Engineer: A leucine on one helix of our target, a DUF7709 domain-containing protein, lies where the framework and loops of the starting nanobody converge.

The target sequence is: MTKVAGLDQLSVINQKVVGEGEVLPQVVLKDGSQVQTGTVATMLHNIELYNVGQRGQIEEELKIAIPTLVKVGLFDLFQVDEWINGTNAGRTFVGLHAKAYLQQKEQENN

The starting nanobody is: EVQLVESGGGVVQPGGSLRLSCVASRISHIFDSEAWYRQTPGNQRDWLATIIEDGLIVYADSVKGRFTVSRDNAKNTVYLQMNSLRPEDTALYYCRDFRRGYWGQGTLVTVSS

Modelled complex:
Amino acid sequence: MTKVAGLDQLSVINQKVVGEGEVLPQVVLKDGSQVQTGTVATMLHNIELYNVGQRGQIEEELKIAIPTLVKVGLFDLFQVDEWINGTNAGRTFVGLHAKAYLQQKEQENN
Amino acid sequence: EVQLVESGGGVVQPGGSLRLSCVASRISHIFDSEAWYRQTPGNQRDWLATIIEDGLIVYADSVKGRFTVSRDNAKNTVYLQMNSLRPEDTALYYCRDFRRGYWGQGTLVTVSS
């Protein structure tokens, strides 16, 4: 069982999208990776905040989510370059950092 | 108010090189997330490259290996080095402060024989 990077931080961060007292489970995927649920919903929420001008903590929360978003295959379905070329500022922020993460991961494996 | 100013555009033959510069109108401006885009008439701006936090640089696949972004903090300037230019690189080139949303006015690059 391998914790995806950012797991512990996401367990706290993702509470912002659920009601008080709700528990978002962590799950183990079939490949043995452990991920925090609610991460896509929290990304969508934080993109909205980014788009109305919030920065700082919101930027860090979006970056922390990227390893989990990559693990669950979000960017296999939705190409990061399409996000970067779009008109949505928060989506572009996520796309840029996802591309940086993927490029660094490729360099480490070579 | 901060304005970004691009320069270095011009006319060049295919296979040539150009170096574009982007400076801020205020010396107190801090470059920390700069992107280069280009635009042809009738089309949306296309992303080319971005320096993100910590100096990591990401490139669009279409220009990777031909274009290089760099920053000179002492001169408060961001550069785009363009090599092996092709006629399809003809466009208006823009610098953008991505984090703050500022755009420059653009500098024209024409690649023609």

What surrounds that leucine?

Analyst: It is the target's Leu96, touched by the binder's Trp47, Thr50 and Phe98. Nearby on the target are Phe93, His97, Lys99 and Ala100. Numbering runs sequentially along each chain, without an antibody scheme. Every structure and outcome here is a computed prediction, with no assay behind it.

Engineer: Each trial mutates the parent, the best design so far. What about serine 33 to tyrosine, in CDR1? The serine has no lasting contact with the target.

Analyst: That is predicted to boost binding, and it becomes the parent. Tyr33 rests against the target's Phe93 and hydrogen bonds to its His97. The binder's Lys64 also pairs with the target's Glu106, while the binder's Phe98 loses hold of the target's Phe93 and Leu96. Tyrosine probably helps by reaching a surface that serine cannot.

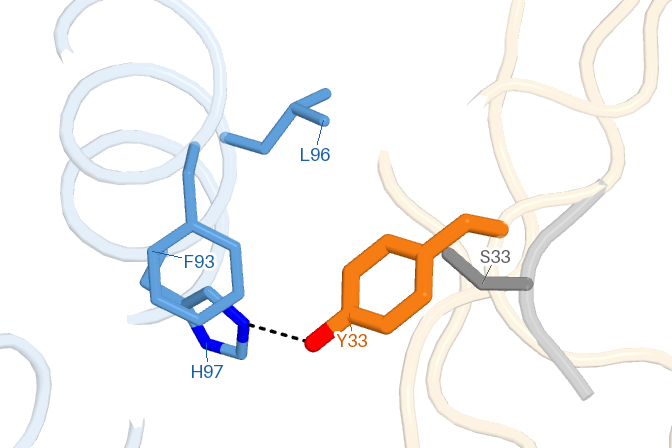
Serine 33 to tyrosine near the target's Phe93, Leu96 and His97, with the old side chain gray, the new one orange and target residues blue. Throughout, dashed lines are the polar contacts of just the one model drawn; the discussion ignores those that don't recur across predictions.

Engineer: In CDR3, Arg99 forms a salt bridge with the target's Glu59 and lies near its Arg55. How does arginine 99 to serine fare?

Analyst: It scores above the parent and is carried forward. Ser99 makes no persistent contact. Relieving the repulsion from Arg55 may be worth more than the lost salt bridge.

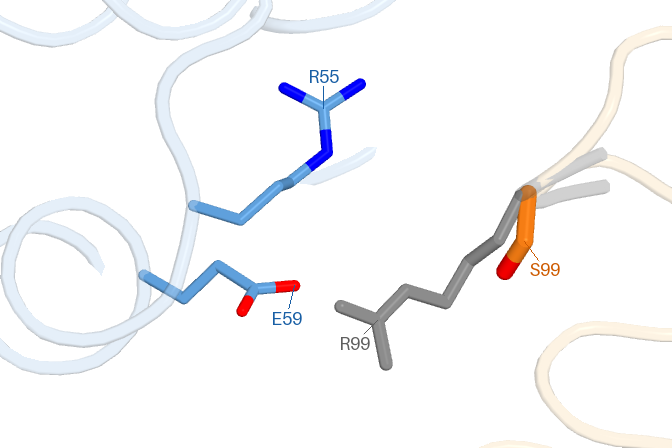
Arginine 99 to serine, with the target's Arg55 and Glu59.

Engineer: Glu53 in CDR2 lies against the target's Lys63 and forms a salt bridge with it, close to the target's Glu60. What does glutamate 53 to methionine do?

Analyst: The design is far less likely to bind, by the model. Met53 finds no steady partner. Here the attraction to Lys63 seems to outweigh the neighboring like charge.

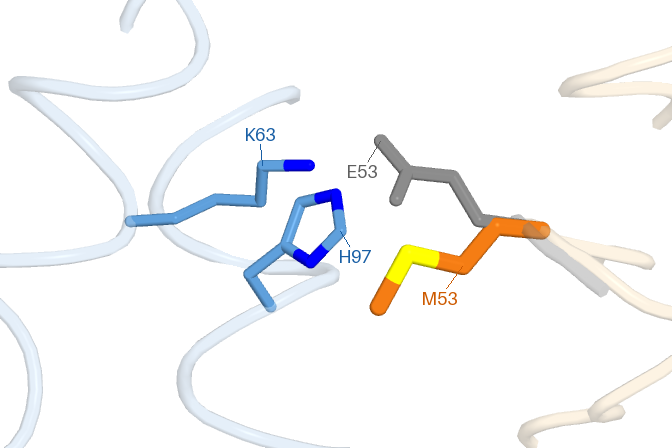
Glutamate 53 to methionine, with the target's Lys63 and His97.

Engineer: Next is tyrosine 33 to phenylalanine. The tyrosine touches the target's Phe93 and His97, hydrogen bonding to the latter.

Analyst: That is computed to be strongly unfavorable. Phe33 still meets Phe93 but loses His97 entirely, and the binder's Phe98 leaves the target's Ala89. The two side chains differ only by a hydroxyl, so its hydrogen bond is probably central to what tyrosine offers.

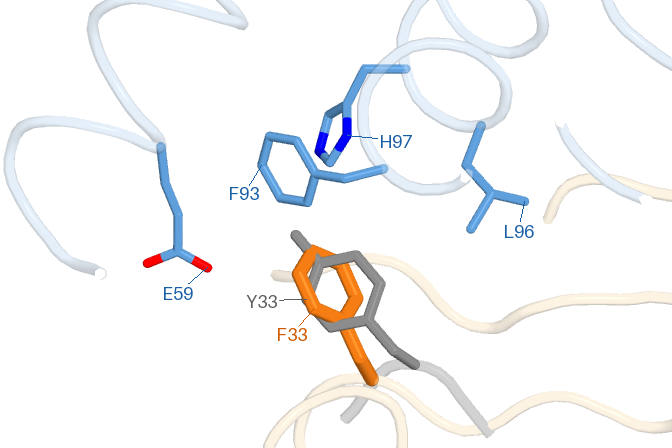
Tyrosine 33 to phenylalanine, with the target's Glu59, Phe93, Leu96 and His97.

Engineer: And valine 58 to lysine? This CDR2 valine nestles against the target's Lys99 and Ala100.

Analyst: It scores far below the parent, and the nanobody docks differently. Lys58 now touches the target's Phe78 and pairs with its Glu82. A long, positive side chain presumably fits poorly beside Lys99, and the new salt bridge does not make up for leaving that site.

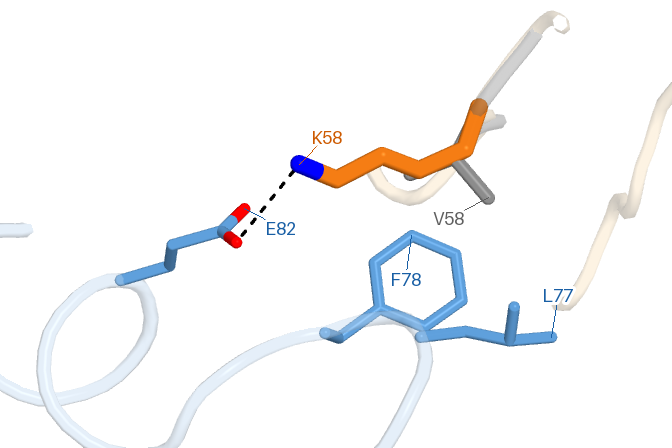
Valine 58 to lysine, with the old binder overlaid on the new pose and the target's Leu77, Phe78 and Glu82.

Engineer: What happens with tyrosine 33 to asparagine, replacing the ring that meets the target's Phe93 and His97?

Analyst: Binding is predicted to diminish sharply. Asn33 only grazes the target's Tyr50. The binder's Glu53 and Asp61 lose their salt bridges to the target's Lys63 and Lys99, though some packing appears elsewhere. Asparagine can hydrogen bond but is likely too short here. Together with the phenylalanine result, this suggests the position needs both ring and hydroxyl.

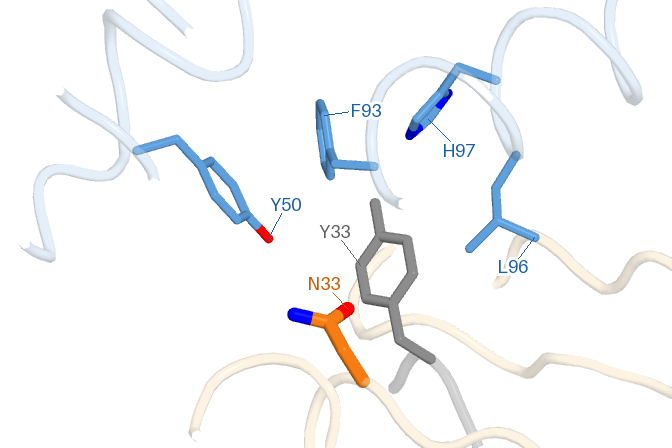
Tyrosine 33 to asparagine, with the target's Tyr50, Phe93, Leu96 and His97.

Engineer: How about glutamate 53 to histidine, at the residue paired with the target's Lys63?

Analyst: That is predicted to destabilize the complex greatly. His53 just brushes the target's Glu59, and new contacts from the binder's Ile52 and Leu56 do not compensate. Histidine is polar but mostly uncharged, so, as with methionine, the missing negative charge is the likely cause.

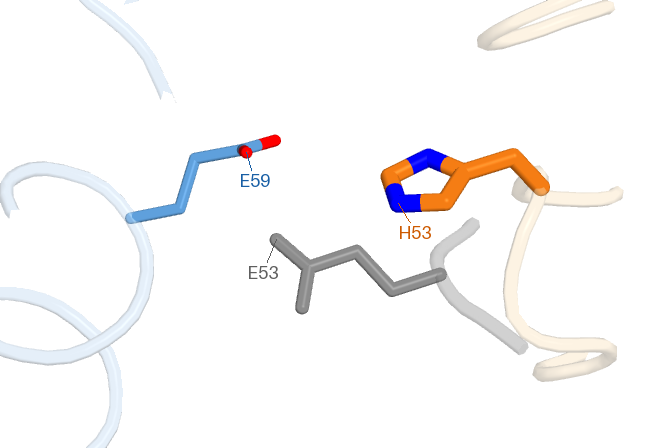
Glutamate 53 to histidine, with the old binder overlaid on the new pose and the target's Glu59.

Engineer: Thr50 in CDR2 sits on the target's Leu96. What comes of threonine 50 to leucine?

Analyst: The mutation is computed to be very unfavorable. Leu50 reaches the target's Ile84 as well as Leu96, and the binder's Asp46 and Trp47 gain hydrogen bonds. But Trp47 loses the target's Leu96, and the binder's Val58 loses the target's Lys99. The larger side chain may push its neighbors out of place.

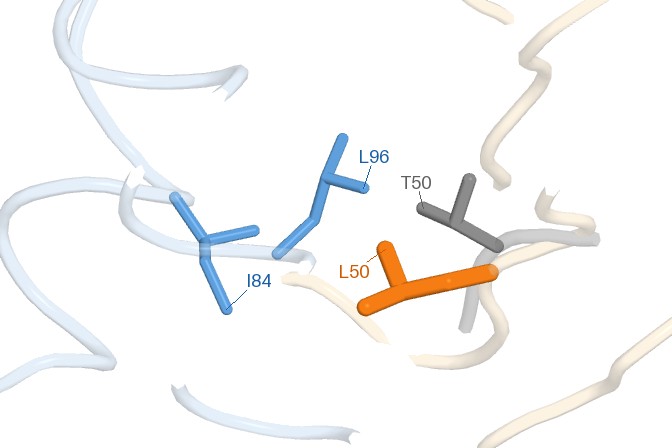
Threonine 50 to leucine, with the target's Ile84 and Leu96.

Engineer: And threonine 50 to valine, at that same contact with the target's Leu96?

Analyst: It scores below the parent, though less severely than leucine. Val50 keeps the contact, yet the binder's Trp47 again comes off Leu96. Valine is about threonine's size, so bulk cannot be the whole story. Both replacements lack the hydroxyl, which may help position nearby residues, although it shows no hydrogen bond to the target.

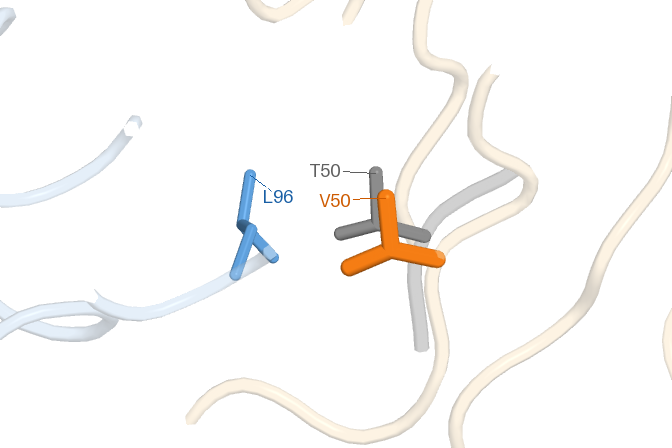
Threonine 50 to valine, with the target's Leu96.

Engineer: Leu56 in CDR2 only skims the target's Ala100. What about leucine 56 to aspartate?

Analyst: The model makes that design less likely to bind. Asp56 has no stable contact. The binder's Ile52 gains the target's His97, while the binder's Phe98 loses the target's Ala89. A charged group is probably a poor neighbor for the methyl of Ala100.

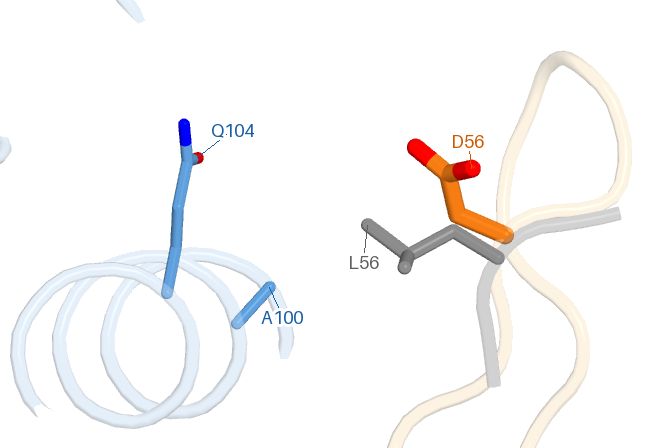
Leucine 56 to aspartate, with the target's Ala100 and Gln104.

Engineer: Glu34 in CDR1 has no regular partner on the target. How does glutamate 34 to valine turn out?

Analyst: It is predicted to diminish binding substantially. Val34 has no partner either, and the only contact lost is between the binder's Phe98 and the target's Ala89. The contacts don't explain so large a drop. Glu34 may support the nanobody's own loops.

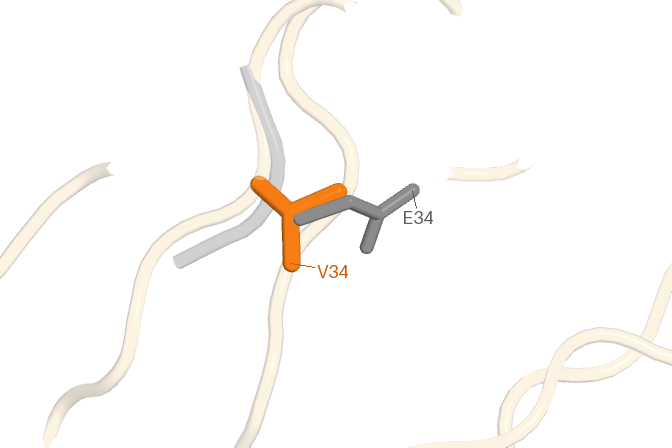
Glutamate 34 to valine, with no target residue near enough to draw.

Engineer: In the parent, Phe98 of CDR3 lies among the target's Tyr50, Ala89, Thr92 and Phe93. What does phenylalanine 98 to methionine change?

Analyst: It scores about level with the parent, which stays. Met98 settles on the target's Leu96 instead. One hydrophobic contact can apparently stand in for another here, so the ring seems dispensable.

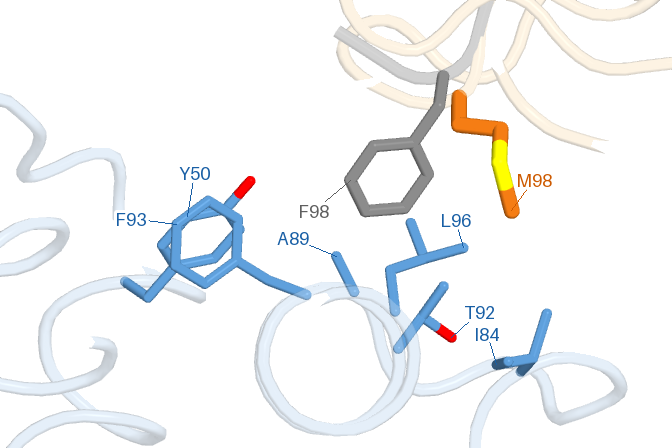
Phenylalanine 98 to methionine, with the target's Tyr50, Ile84, Ala89, Thr92, Phe93 and Leu96.

Engineer: What of valine 58 to isoleucine, where the valine touches the target's Lys99 and Ala100?

Analyst: The complex is predicted to be strongly destabilized. Ile58 keeps Ala100 and reaches the target's Leu96 and Gln103, but loses Lys99. Since lysine also fares badly, the space may suit nothing larger than valine. A wider spread of contacts need not mean a better fit.

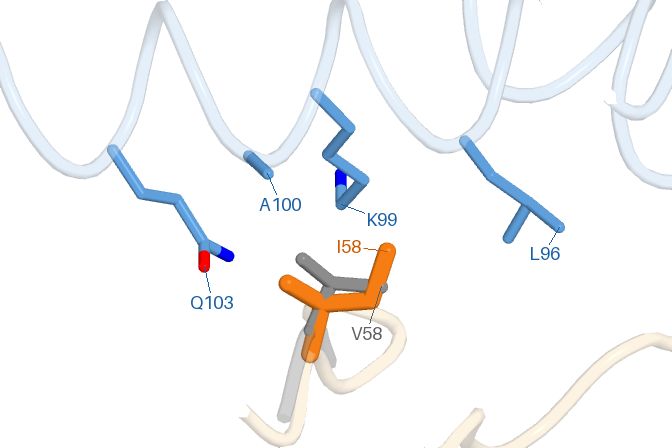
Valine 58 to isoleucine, with the target's Leu96, Lys99, Ala100 and Gln103.

Engineer: Take leucine 56 to valine, at the light contact with the target's Ala100.

Analyst: Predicted binding is essentially unchanged, and the parent keeps its leucine. Val56 grazes Ala100 in the same way, so leucine's extra length seems to add little.

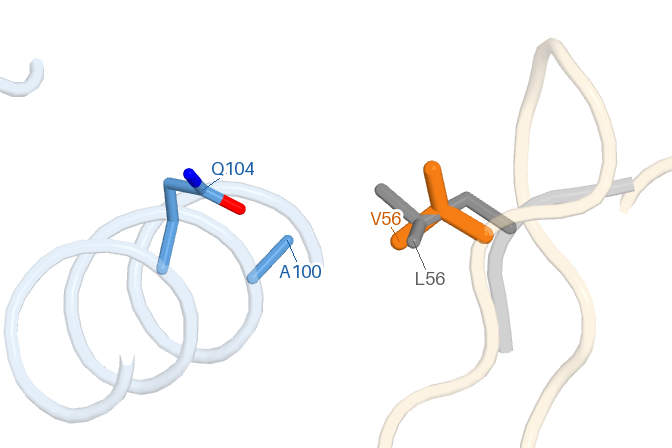
Leucine 56 to valine, with the target's Ala100 and Gln104.

Engineer: And leucine 56 to proline, starting from that same glancing touch on the target's Ala100?

Analyst: That is computed to be favorable, and it becomes the parent. Pro56 sits firmly on Ala100, and the binder's Ile52 gains the target's Leu96. The backbone hydrogen bond to the target's Gln103 passes from the binder's Tyr59 to its Ile57. Proline is nonpolar like leucine and valine, but it also restricts the backbone, which may hold CDR2 against the helix.

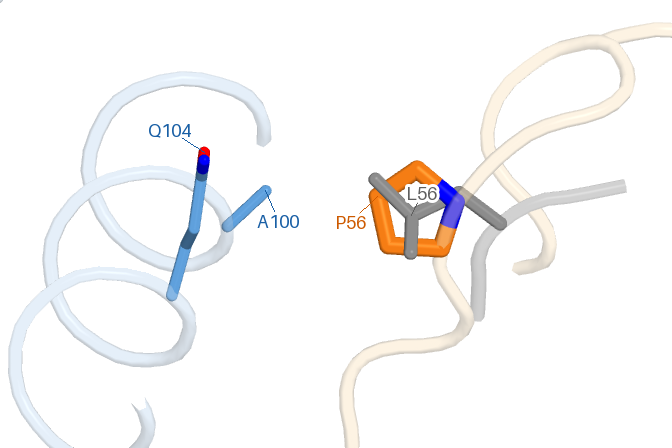
Leucine 56 to proline, with the target's Ala100 and Gln104.

Engineer: With Ile52 of CDR2 now resting on the target's Leu96, what does isoleucine 52 to threonine do?

Analyst: It scores far below the parent. The model cannot place this nanobody with confidence, so there are no reliable contacts to describe. A smaller, more polar side chain plausibly covers Leu96 poorly, but that is only an inference.

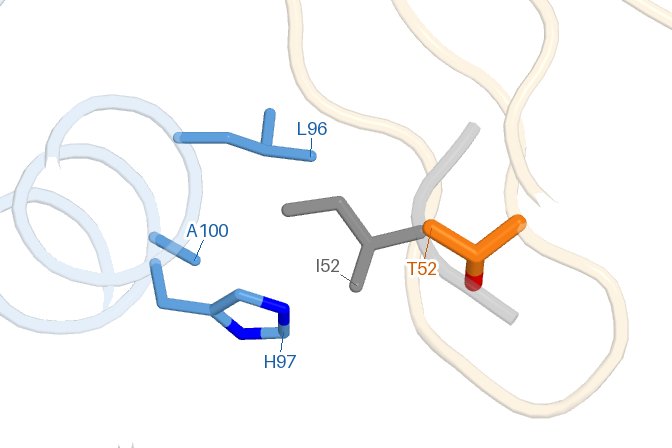
Isoleucine 52 to threonine, with the target's Leu96, His97 and Ala100.

Engineer: Ile57 in CDR2 hydrogen bonds to the target's Gln103 through its backbone. How does isoleucine 57 to tyrosine compare?

Analyst: The design is about as likely to bind, by the model, and the parent stays. Tyr57 keeps the bond, as expected when the side chain takes no part in it. The binder's Val58 and Tyr59 also reach Gln103, and its Lys64 pairs with the target's Glu106, with no net gain.

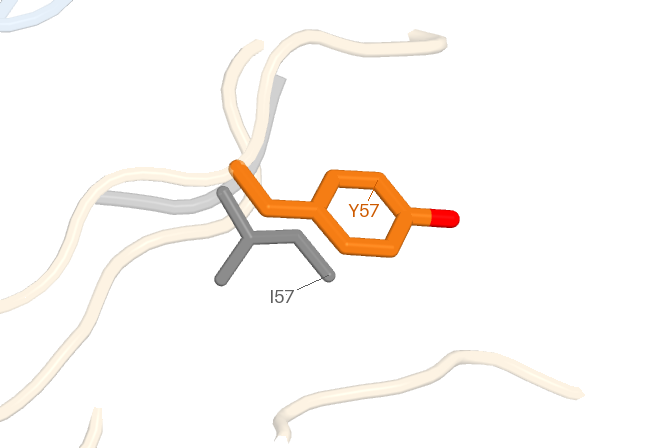
Isoleucine 57 to tyrosine, with no target residue close enough to show.

Engineer: Which design comes out best overall?

Analyst: The one combining serine 33 to tyrosine, arginine 99 to serine and leucine 56 to proline. It scores far above the starting nanobody, and its predicted interface is confident.

Its sequence is: EVQLVESGGGVVQPGGSLRLSCVASRISHIFDYEAWYRQTPGNQRDWLATIIEDGPIVYADSVKGRFTVSRDNAKNTVYLQMNSLRPEDTALYYCRDFSRGYWGQGTLVTVSS

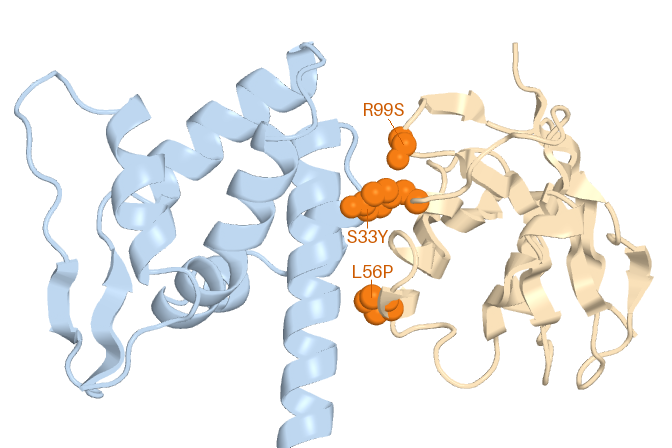
The final complex, with the target pale blue, the binder pale orange and the side chains that differ from the start as orange spheres.

Engineer: So what does this target want from a binder?

Analyst: The predictions favor a close fit along the helix running through the target's Phe93 to Gln103. On the binder, they favor tyrosine at 33, for both ring and hydroxyl, and a negative charge at 53 facing the target's Lys63. They prefer threonine at 50 and isoleucine at 52 over the target's Leu96, with proline at 56 and valine at 58 around its Ala100.

The binder's framework contributes too, though no trial mutates it: Trp47 covers the target's Ile84, Leu96 and Lys99, and Asp61 pairs with that lysine. Binder position 98 accepts phenylalanine or methionine, and 57, which bonds through its backbone, accepts isoleucine or tyrosine.

The predictions argue against larger side chains at binder position 58, purely hydrophobic replacements at 50, aspartate at 56 and arginine at 99 near the target's Arg55. They also favor keeping the binder's Glu34, even though it makes no steady contact with the target.